# Substitutions in a nanobody against a DRTGG domain protein

Target, a DRTGG domain protein from candidate-phyla bacteria: MNKFTVETVKNLIPCKECYVVEPERCVSSICASDLMSEVLIIAQKDGIIVTNLLNIQTIRTAEMVEASAIVFVRGKKPTKEMVELAKKSGISIYVTDKGMFETCGMLYEKGLSMLI

Starting nanobody: QVQLQESGGGLVQAGGSLRLSCAASGRTLDNFILGWFRQAPGTEREFVAAIVWSVGKTYYADSVKGRFTISIDKAKNTVYLQMNSLKPEDTAVYYCAAWGDGDNGEIIEYWGQGTQVTVSS

Predicted complex (target, then binder):
């Protein structure tokens, strides 16, 4: 079984690292959603959240579910306040220019290929 | 469009208990997360506890786990924070908050005006 880590994200999708902490931290799941109420119900500890929602509450939601990282899609850069909250919470932030569908497709396809 | 009214704050000795209430009015809360944040003078507002209105799933900051309990009464549109084993470092203004998903994928949030909790040693 291949092991996903926070560092793995930059090997799977074209992205920028806005803030990276604990690159060897395990990643157990991926939750892609633009609904924070859905993230709170579905996301698992040590998961990655993939979202369009560039908002301080997105970082707070990630903290609540104990996510390892957030990937913001469509190239929007988090604010200084968002990055500072992520630092306090131990959450890594990536940004990709790709949209939600393409980002999820790359993560799904390359994750399966790492198992083979 | 949602109004949040906190109550239950006050002065209490260390080791004591308080129960905060937050009554919500204005619209249904079915897609909202309700919670409590706190802010001491000279610090940033910090997360305390949250509950997903629809399913009742709860979340707590590490600093309050085991001492604080969040709950809801849907019939009264009210969220509660039971605070036990209070410490002087729990002294802060406590804010009720509600946030949820908007019609266009934005986040909608509402805040109460806050209630003071003071824990004396």
């Amino acid at each position: 079984m291949n092991k996903f880590t926070v560092e793995t994200v930059k090997n799977l999708i074209p992205c920028k690292e806005c803030y990276v902490v604990e690159p060897e931290r395990c990643v157990s799941s991926i939750c892609a959603s633009d609904l924070m109420s859905e993230v709170l119900i579905i996301a698992q500890k040590d998961g990655i959240i993939v979202t369009n929602l560039l908002n301080i509450q997105t970082i707070r939601t990630a903290e609540m579910v104990e996510a390892s990282a957030i990937v913001f899609v469509r190239g929007k850069k988090p604010t200084k306040e968002m990055v500072e909250l992520a630092k306090k919470s131990g959450i890594s932030i990536y940004v990709t220019d790709k949209g939600m569908f393409e980002t999820c497709g790359m993560l799904y396809e390359k994750g399966l290929s790492m198992l083979i | 469009q949602v109004q949040l009214q906190e109550s239950g704050g006050g002065l209490v000795q260390a080791g004591g208990s308080l129960r905060l209430s937050c009554a919500a009015s204005g619209r249904t809360l079915d897609n909202f997360i309700l919670g409590w944040f706190r802010q001491a003078p000279g610090t940033e507002r910090e997360f305390v506890a949250a509950i997903v209105w629809s399913v009742g799933k709860t979340y707590y900051a590490d600093s309050v786990k085991g001492r604080f309990t969040i709950s809801i009464d849907k019939a009264k549109n009210t969220v509660y924070l039971q605070m036990n084993s209070l410490k002087p470092e729990d002294t802060a203004v406590y804010y009720c908050a509600a946030w949820g998903d908007g019609d266009n994928g934005e986040i909608i949030e509402y805040w109460g005006q806050g209630t003071q909790v003071t824990v004396s040693s």

The site is largely helical. Target M36, L40, I41 and M64 offer hydrophobic surface, while S37, Q57 and exposed backbone offer hydrogen bonds. Numbering runs sequentially along each chain, without an antibody scheme.

All structures and changes in binding here are predictions, not measurements. Each variant is built on and compared with the reference, the best design so far.

## 1. How does Y59→F fare?

It scores level with the reference. This CDR2 ring still lies against target L40, M64 and V65, but loses its hydrogen bond to the L40 backbone. The hydroxyl appears dispensable, and the starting design stays.

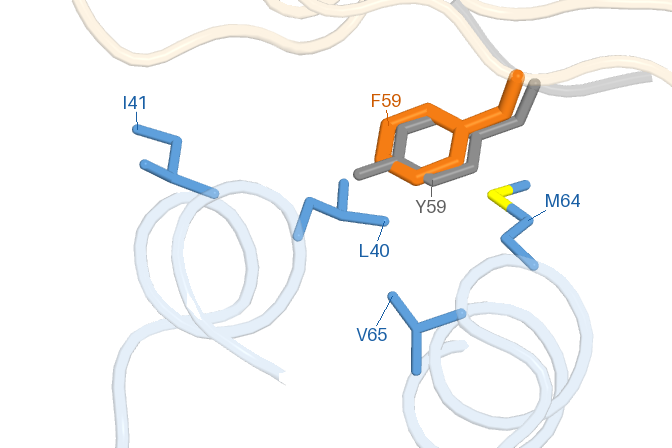
Y59→F near target L40, M64 and V65, with the old side chain gray, the new one orange and target residues blue. Here and below, any dashes link polar atoms that lie close in one sampled model; the discussion ignores those that don't recur across predictions.

## 2. What does V55→Y do?

The score hardly moves, so valine stays. Both side chains touch target I41 from CDR2, and the larger ring finds no new partner.

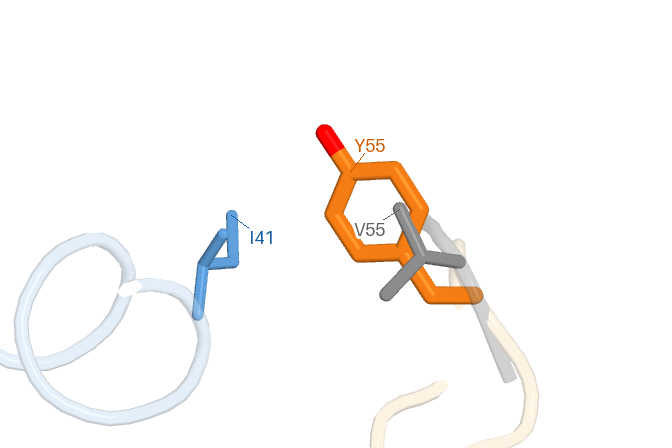
V55→Y beside target I41.

## 3. What comes of S54→D + V55→I?

The variant underperforms in silico and cannot be placed reliably. In the reference, CDR2's S54 grazes target I41 and V55 rests against it. A charge beside that hydrophobic residue may be unwelcome, but neither substitution is tested alone.

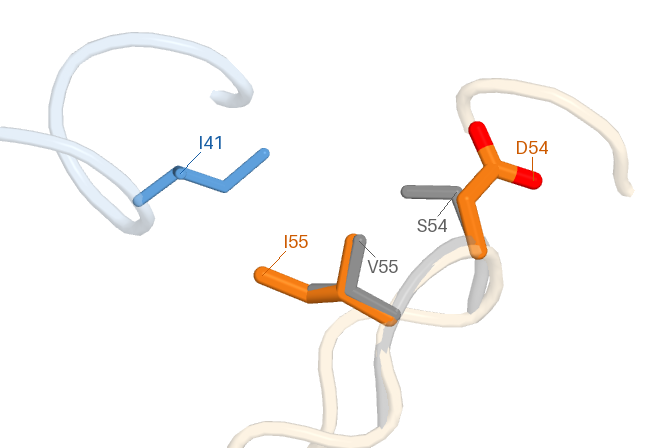
S54→D + V55→I near target I41, overlaid on the reference pose.

## 4. What happens with I107→H?

It scores below the reference, with an uncertain binding geometry. Isoleucine in CDR3 nestles among target M36, L53, N55 and Q57. A flat, more polar ring probably suits that partly hydrophobic patch less well.

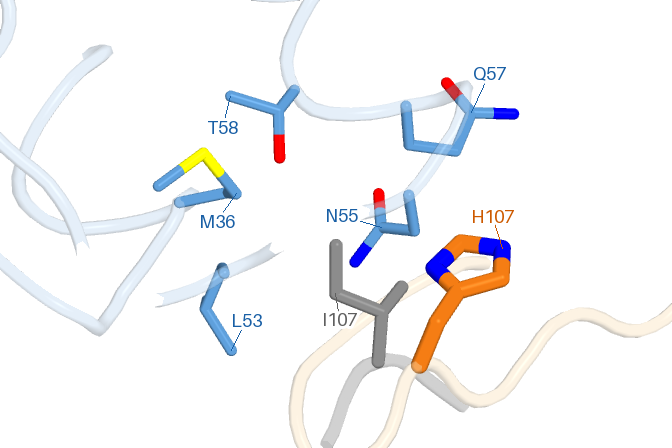
I107→H among target M36, L53, N55 and Q57.

## 5. How does D101→W compare?

It scores far below the reference and yields no dependable pose. This CDR3 aspartate touches target L35 and hydrogen-bonds to S37 and the backbone of M36 and S37. Carboxylates suit exposed backbone NH groups, and bulky tryptophan presumably cannot take over that role.

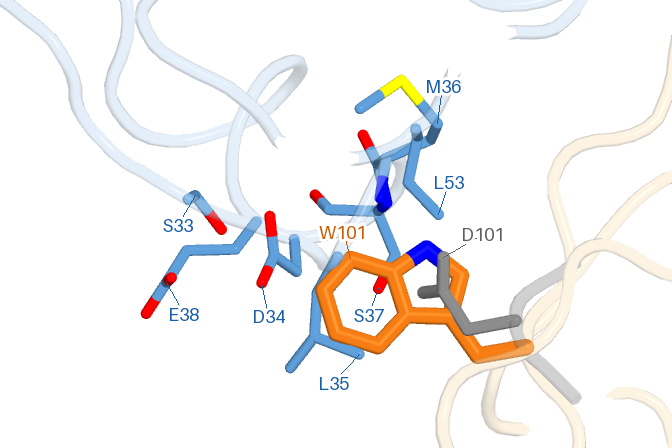
D101→W near target L35, M36 and S37, overlaid on the reference pose.

## 6. What is the effect of K57→A?

In silico it ties with the reference, which stays. CDR2 loses lysine's hydrogen bond to the target L40 backbone, and alanine only brushes target M64. Binder Y59 also leaves target V65. These contacts seem to contribute little here.

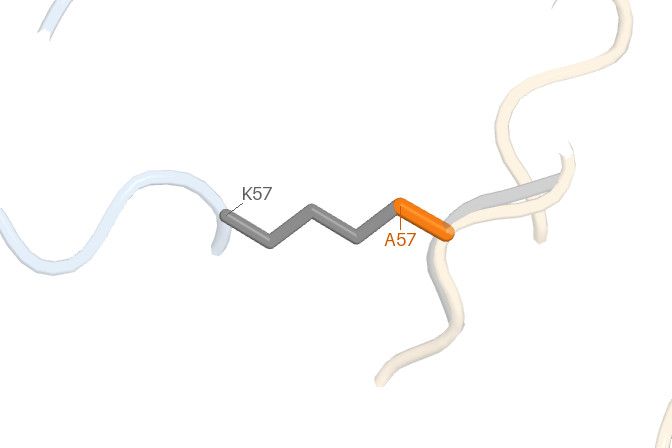
K57→A, with the old binder overlaid on the new pose and no target residue near enough to draw.

## 7. Where does I107→R land?

It underperforms severely in silico, and its placement is unreliable. A long, charged side chain replaces the isoleucine beside target M36 and L53. Together with the histidine result, this suggests a preference for compact, nonpolar residues.

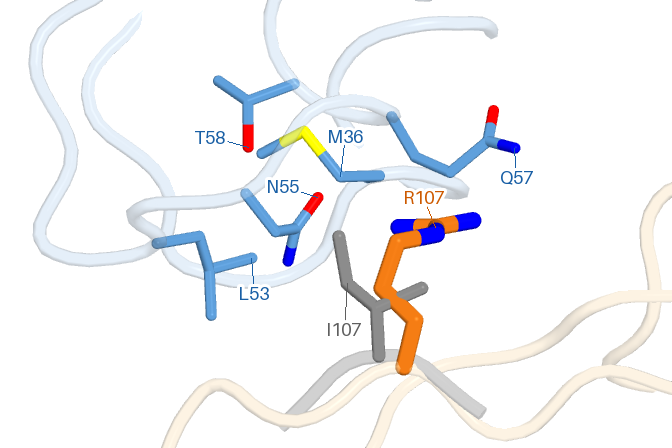
I107→R among target M36, L53, N55 and Q57.

## 8. What does I33→R + I107→V do?

The pair scores far below the reference, without a trustworthy complex. CDR1's I33 normally meets target S37 and L40, so arginine may bury a charge. Valine may underfill the space by target M36 and L53. Their effects cannot be separated.

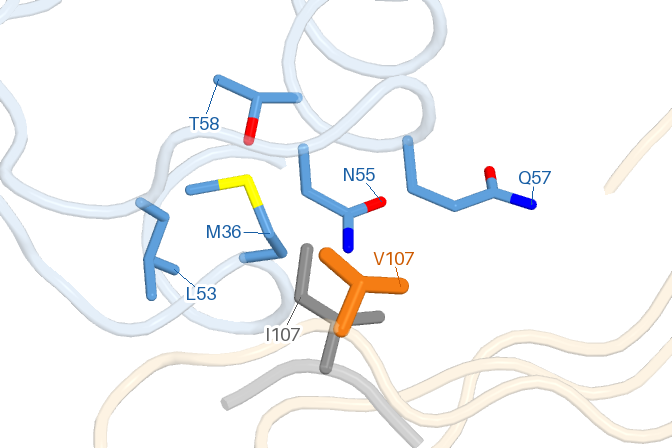
I107→V near target M36, L53, N55 and Q57, overlaid on the reference pose.

## 9. How does Y59→F + G105→M fare?

It outperforms in silico and becomes the reference. CDR3's glycine only skims target D34 and L53, whereas methionine lies against target D34 and N52. Binder F59 keeps the ring contacts without the hydrogen bond. Since Y59→F alone is neutral, methionine's added surface probably drives the gain, perhaps in concert with F59.

Elsewhere, target E66 forms a salt bridge with binder K65 but also nears the like-charged binder D62. Binder V52 leaves target L40, and binder W99 leaves target Q57.

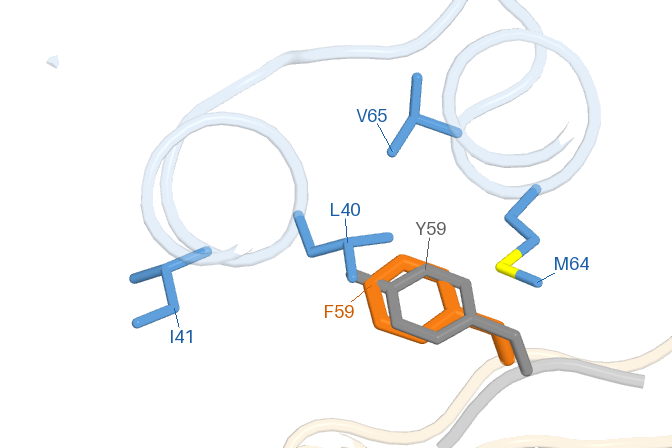
Y59→F beside target L40, M64 and V65.

## 10. What comes of F59→I + G100→S?

This pair scores below the reference. Isoleucine keeps target L40 and M64 but misses V65, while serine in CDR3, like glycine, scarcely reaches target M36. Binder K65 loses its salt bridge, though binder W99 regains target Q57. Either substitution could be responsible.

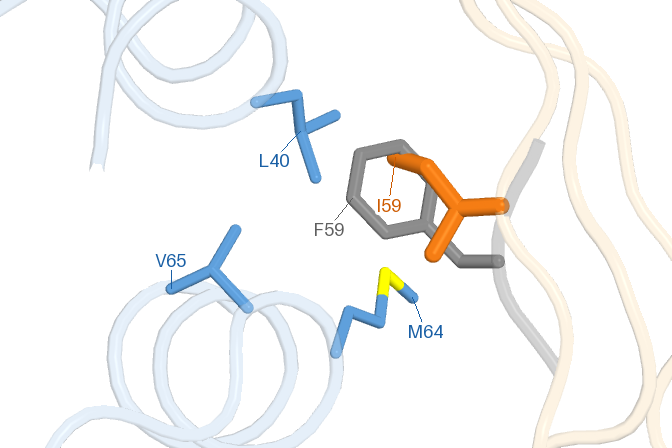
F59→I near target L40, M64 and V65.

## 11. What happens with K57→T + E109→D?

The variant falls far below the reference, and its pose is unresolved. In the reference, binder K57 hydrogen-bonds to the backbone of target L40 and I41, and CDR3's E109 to target Q57. Both replacements are shorter. The earlier tolerance of K57→A casts suspicion on E109→D, without isolating it.

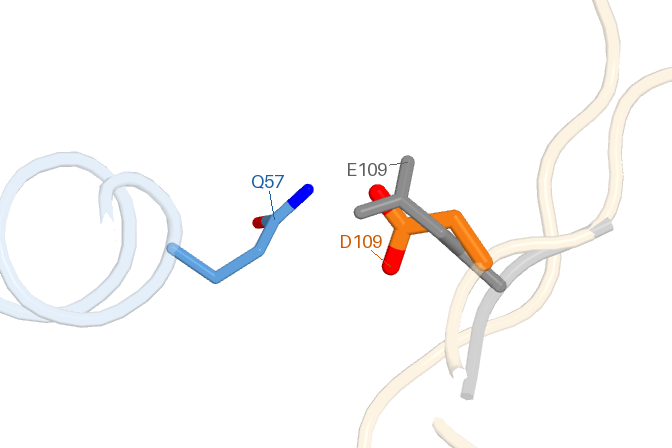
E109→D near target Q57, overlaid on the reference pose.

## 12. How does F59→P compare?

It scores on a par with the reference, so phenylalanine stays. Proline meets target E63 and M64, giving up L40 and V65. Binder K57 loses its backbone bonds and V55 its contact, while binder I33, F47 and V52 gain target M36, R60 and L40, respectively. This rearrangement may offset the missing aromatic ring.

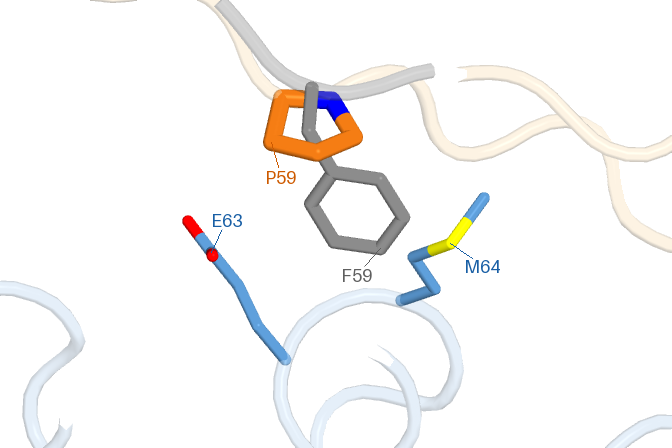
F59→P near target E63 and M64, with the old binder overlaid on the new pose.

## 13. What does F59→W + G100→M do?

The combination underperforms in silico. Tryptophan touches target L40 and M64 but not V65, methionine finds no lasting partner, and binder V55 loses target I41. Added bulk or lost glycine flexibility could explain it, but the pair cannot tell us which.

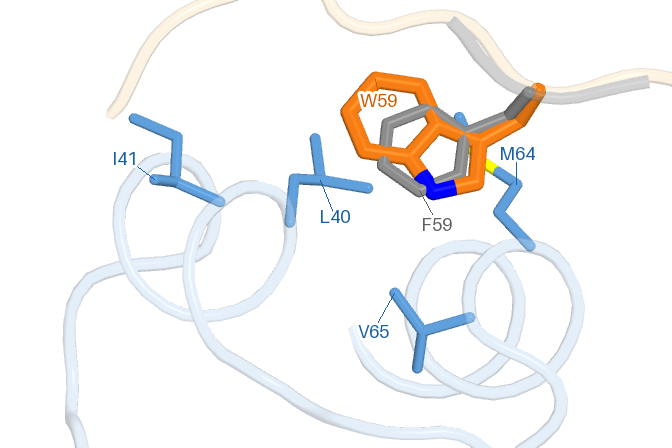
F59→W near target L40, M64 and V65.

## 14. Where does V52→M land?

It scores above the reference and replaces it. Valine in CDR2 reaches only target I41, while methionine spans S37, L40 and I41. Its longer, flexible chain seems to cover this helical surface better, even though binder I33 loses target S37 and binder V55 loses target I41.

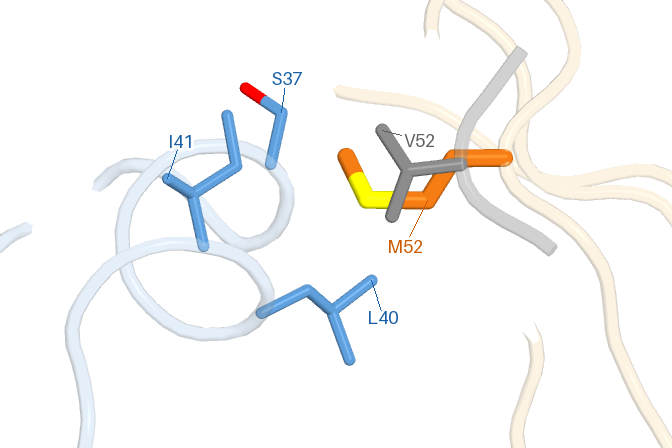
V52→M against target S37, L40 and I41.

## 15. What comes of D101→M + E109→H?

The pair underperforms by a wide margin in silico, with no reliable placement. It removes the carboxylates that hydrogen-bond to target M36, S37 and Q57. That fits an anchoring role for binder D101, although E109→H may share the blame.

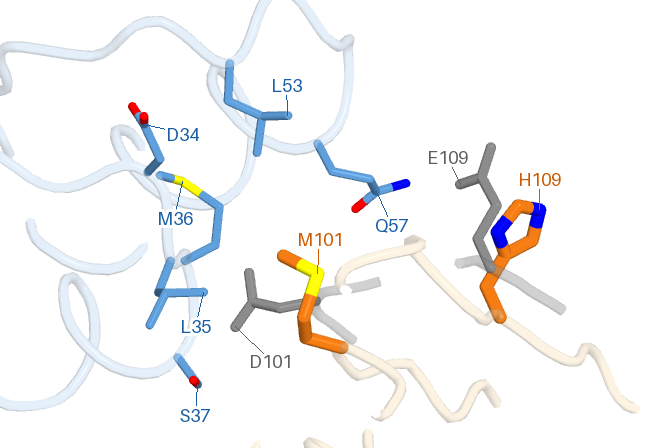
D101→M + E109→H near target L35, M36, S37 and Q57.

## 16. What is the effect of F59→Y?

Tyrosine scores below the reference. It keeps target L40 and M64, regains V65 and restores the hydrogen bond to the L40 backbone, so the contacts do not explain the drop. The two rings tie in the starting design, suggesting that the preference depends on the other substitutions.

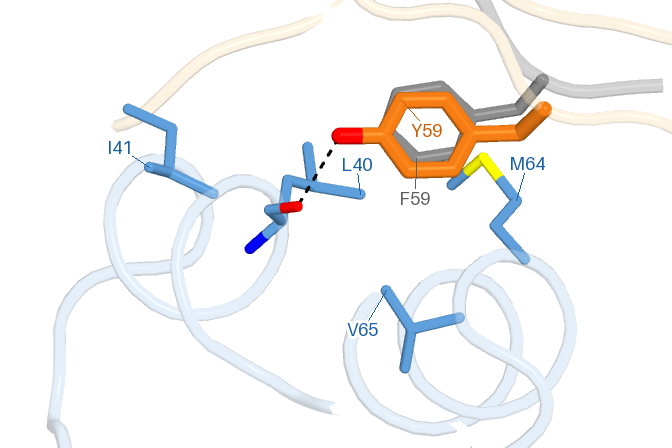
F59→Y beside target L40, M64 and V65.

## 17. How does W99→L fare?

It outperforms in silico and is carried forward. Leucine in CDR3 keeps target M36 and Q57 but releases M64. Meanwhile, binder I33, F47 and A50 gain target M36, E63 and M64, respectively. The smaller hydrophobic side chain may let its neighbors settle closer.

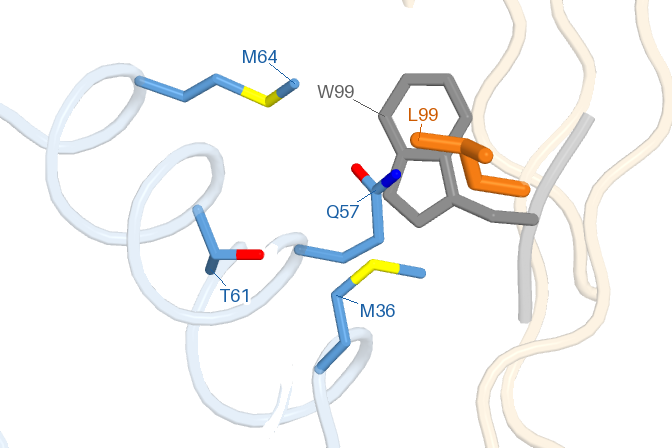
W99→L near target M36, Q57 and M64.

## The resulting design

The best design carries V52→M + Y59→F + W99→L + G105→M. It scores far above the start, with a confidently predicted interface.

Final nanobody: QVQLQESGGGLVQAGGSLRLSCAASGRTLDNFILGWFRQAPGTEREFVAAIMWSVGKTFYADSVKGRFTISIDKAKNTVYLQMNSLKPEDTAVYYCAALGDGDNMEIIEYWGQGTQVTVSS

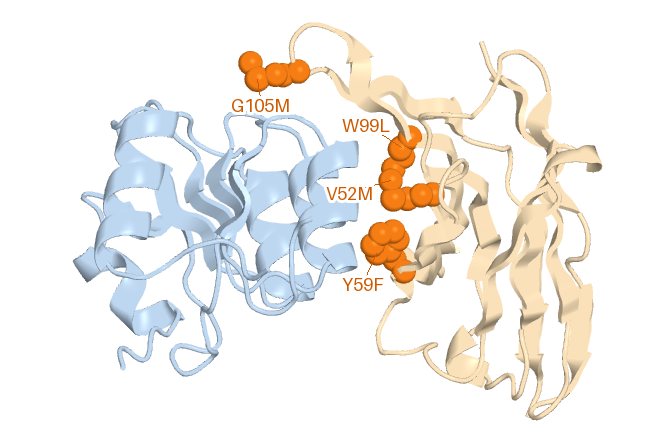
The final complex, with the target pale blue, the binder pale orange and the changed side chains as orange spheres.

## What this target wants from a binder

The predictions favor well-fitted hydrophobic cover over target M36, L40, I41 and M64, supplied by binder I33, F47, A50, M52, F59 and L99. Methionine's reach suits position 52, leucine beats tryptophan at 99, and phenylalanine beats tyrosine at 59 once M52 and M105 are present. Binder M105 appears to add useful contact with target D34 and N52.

They also favor keeping binder D101 against the backbone of target M36 and S37, and nonpolar I107 beside target M36 and L53. Retaining binder E109 for target Q57 is prudent, though it is only ever changed in pairs. Binder positions 55 and 57 each tolerate a single substitution without gain.

By these predictions, avoid trading the carboxylate at 101 for hydrophobic bulk, placing polar or charged side chains at 107, or assuming that a larger residue or an extra hydrogen bond must help.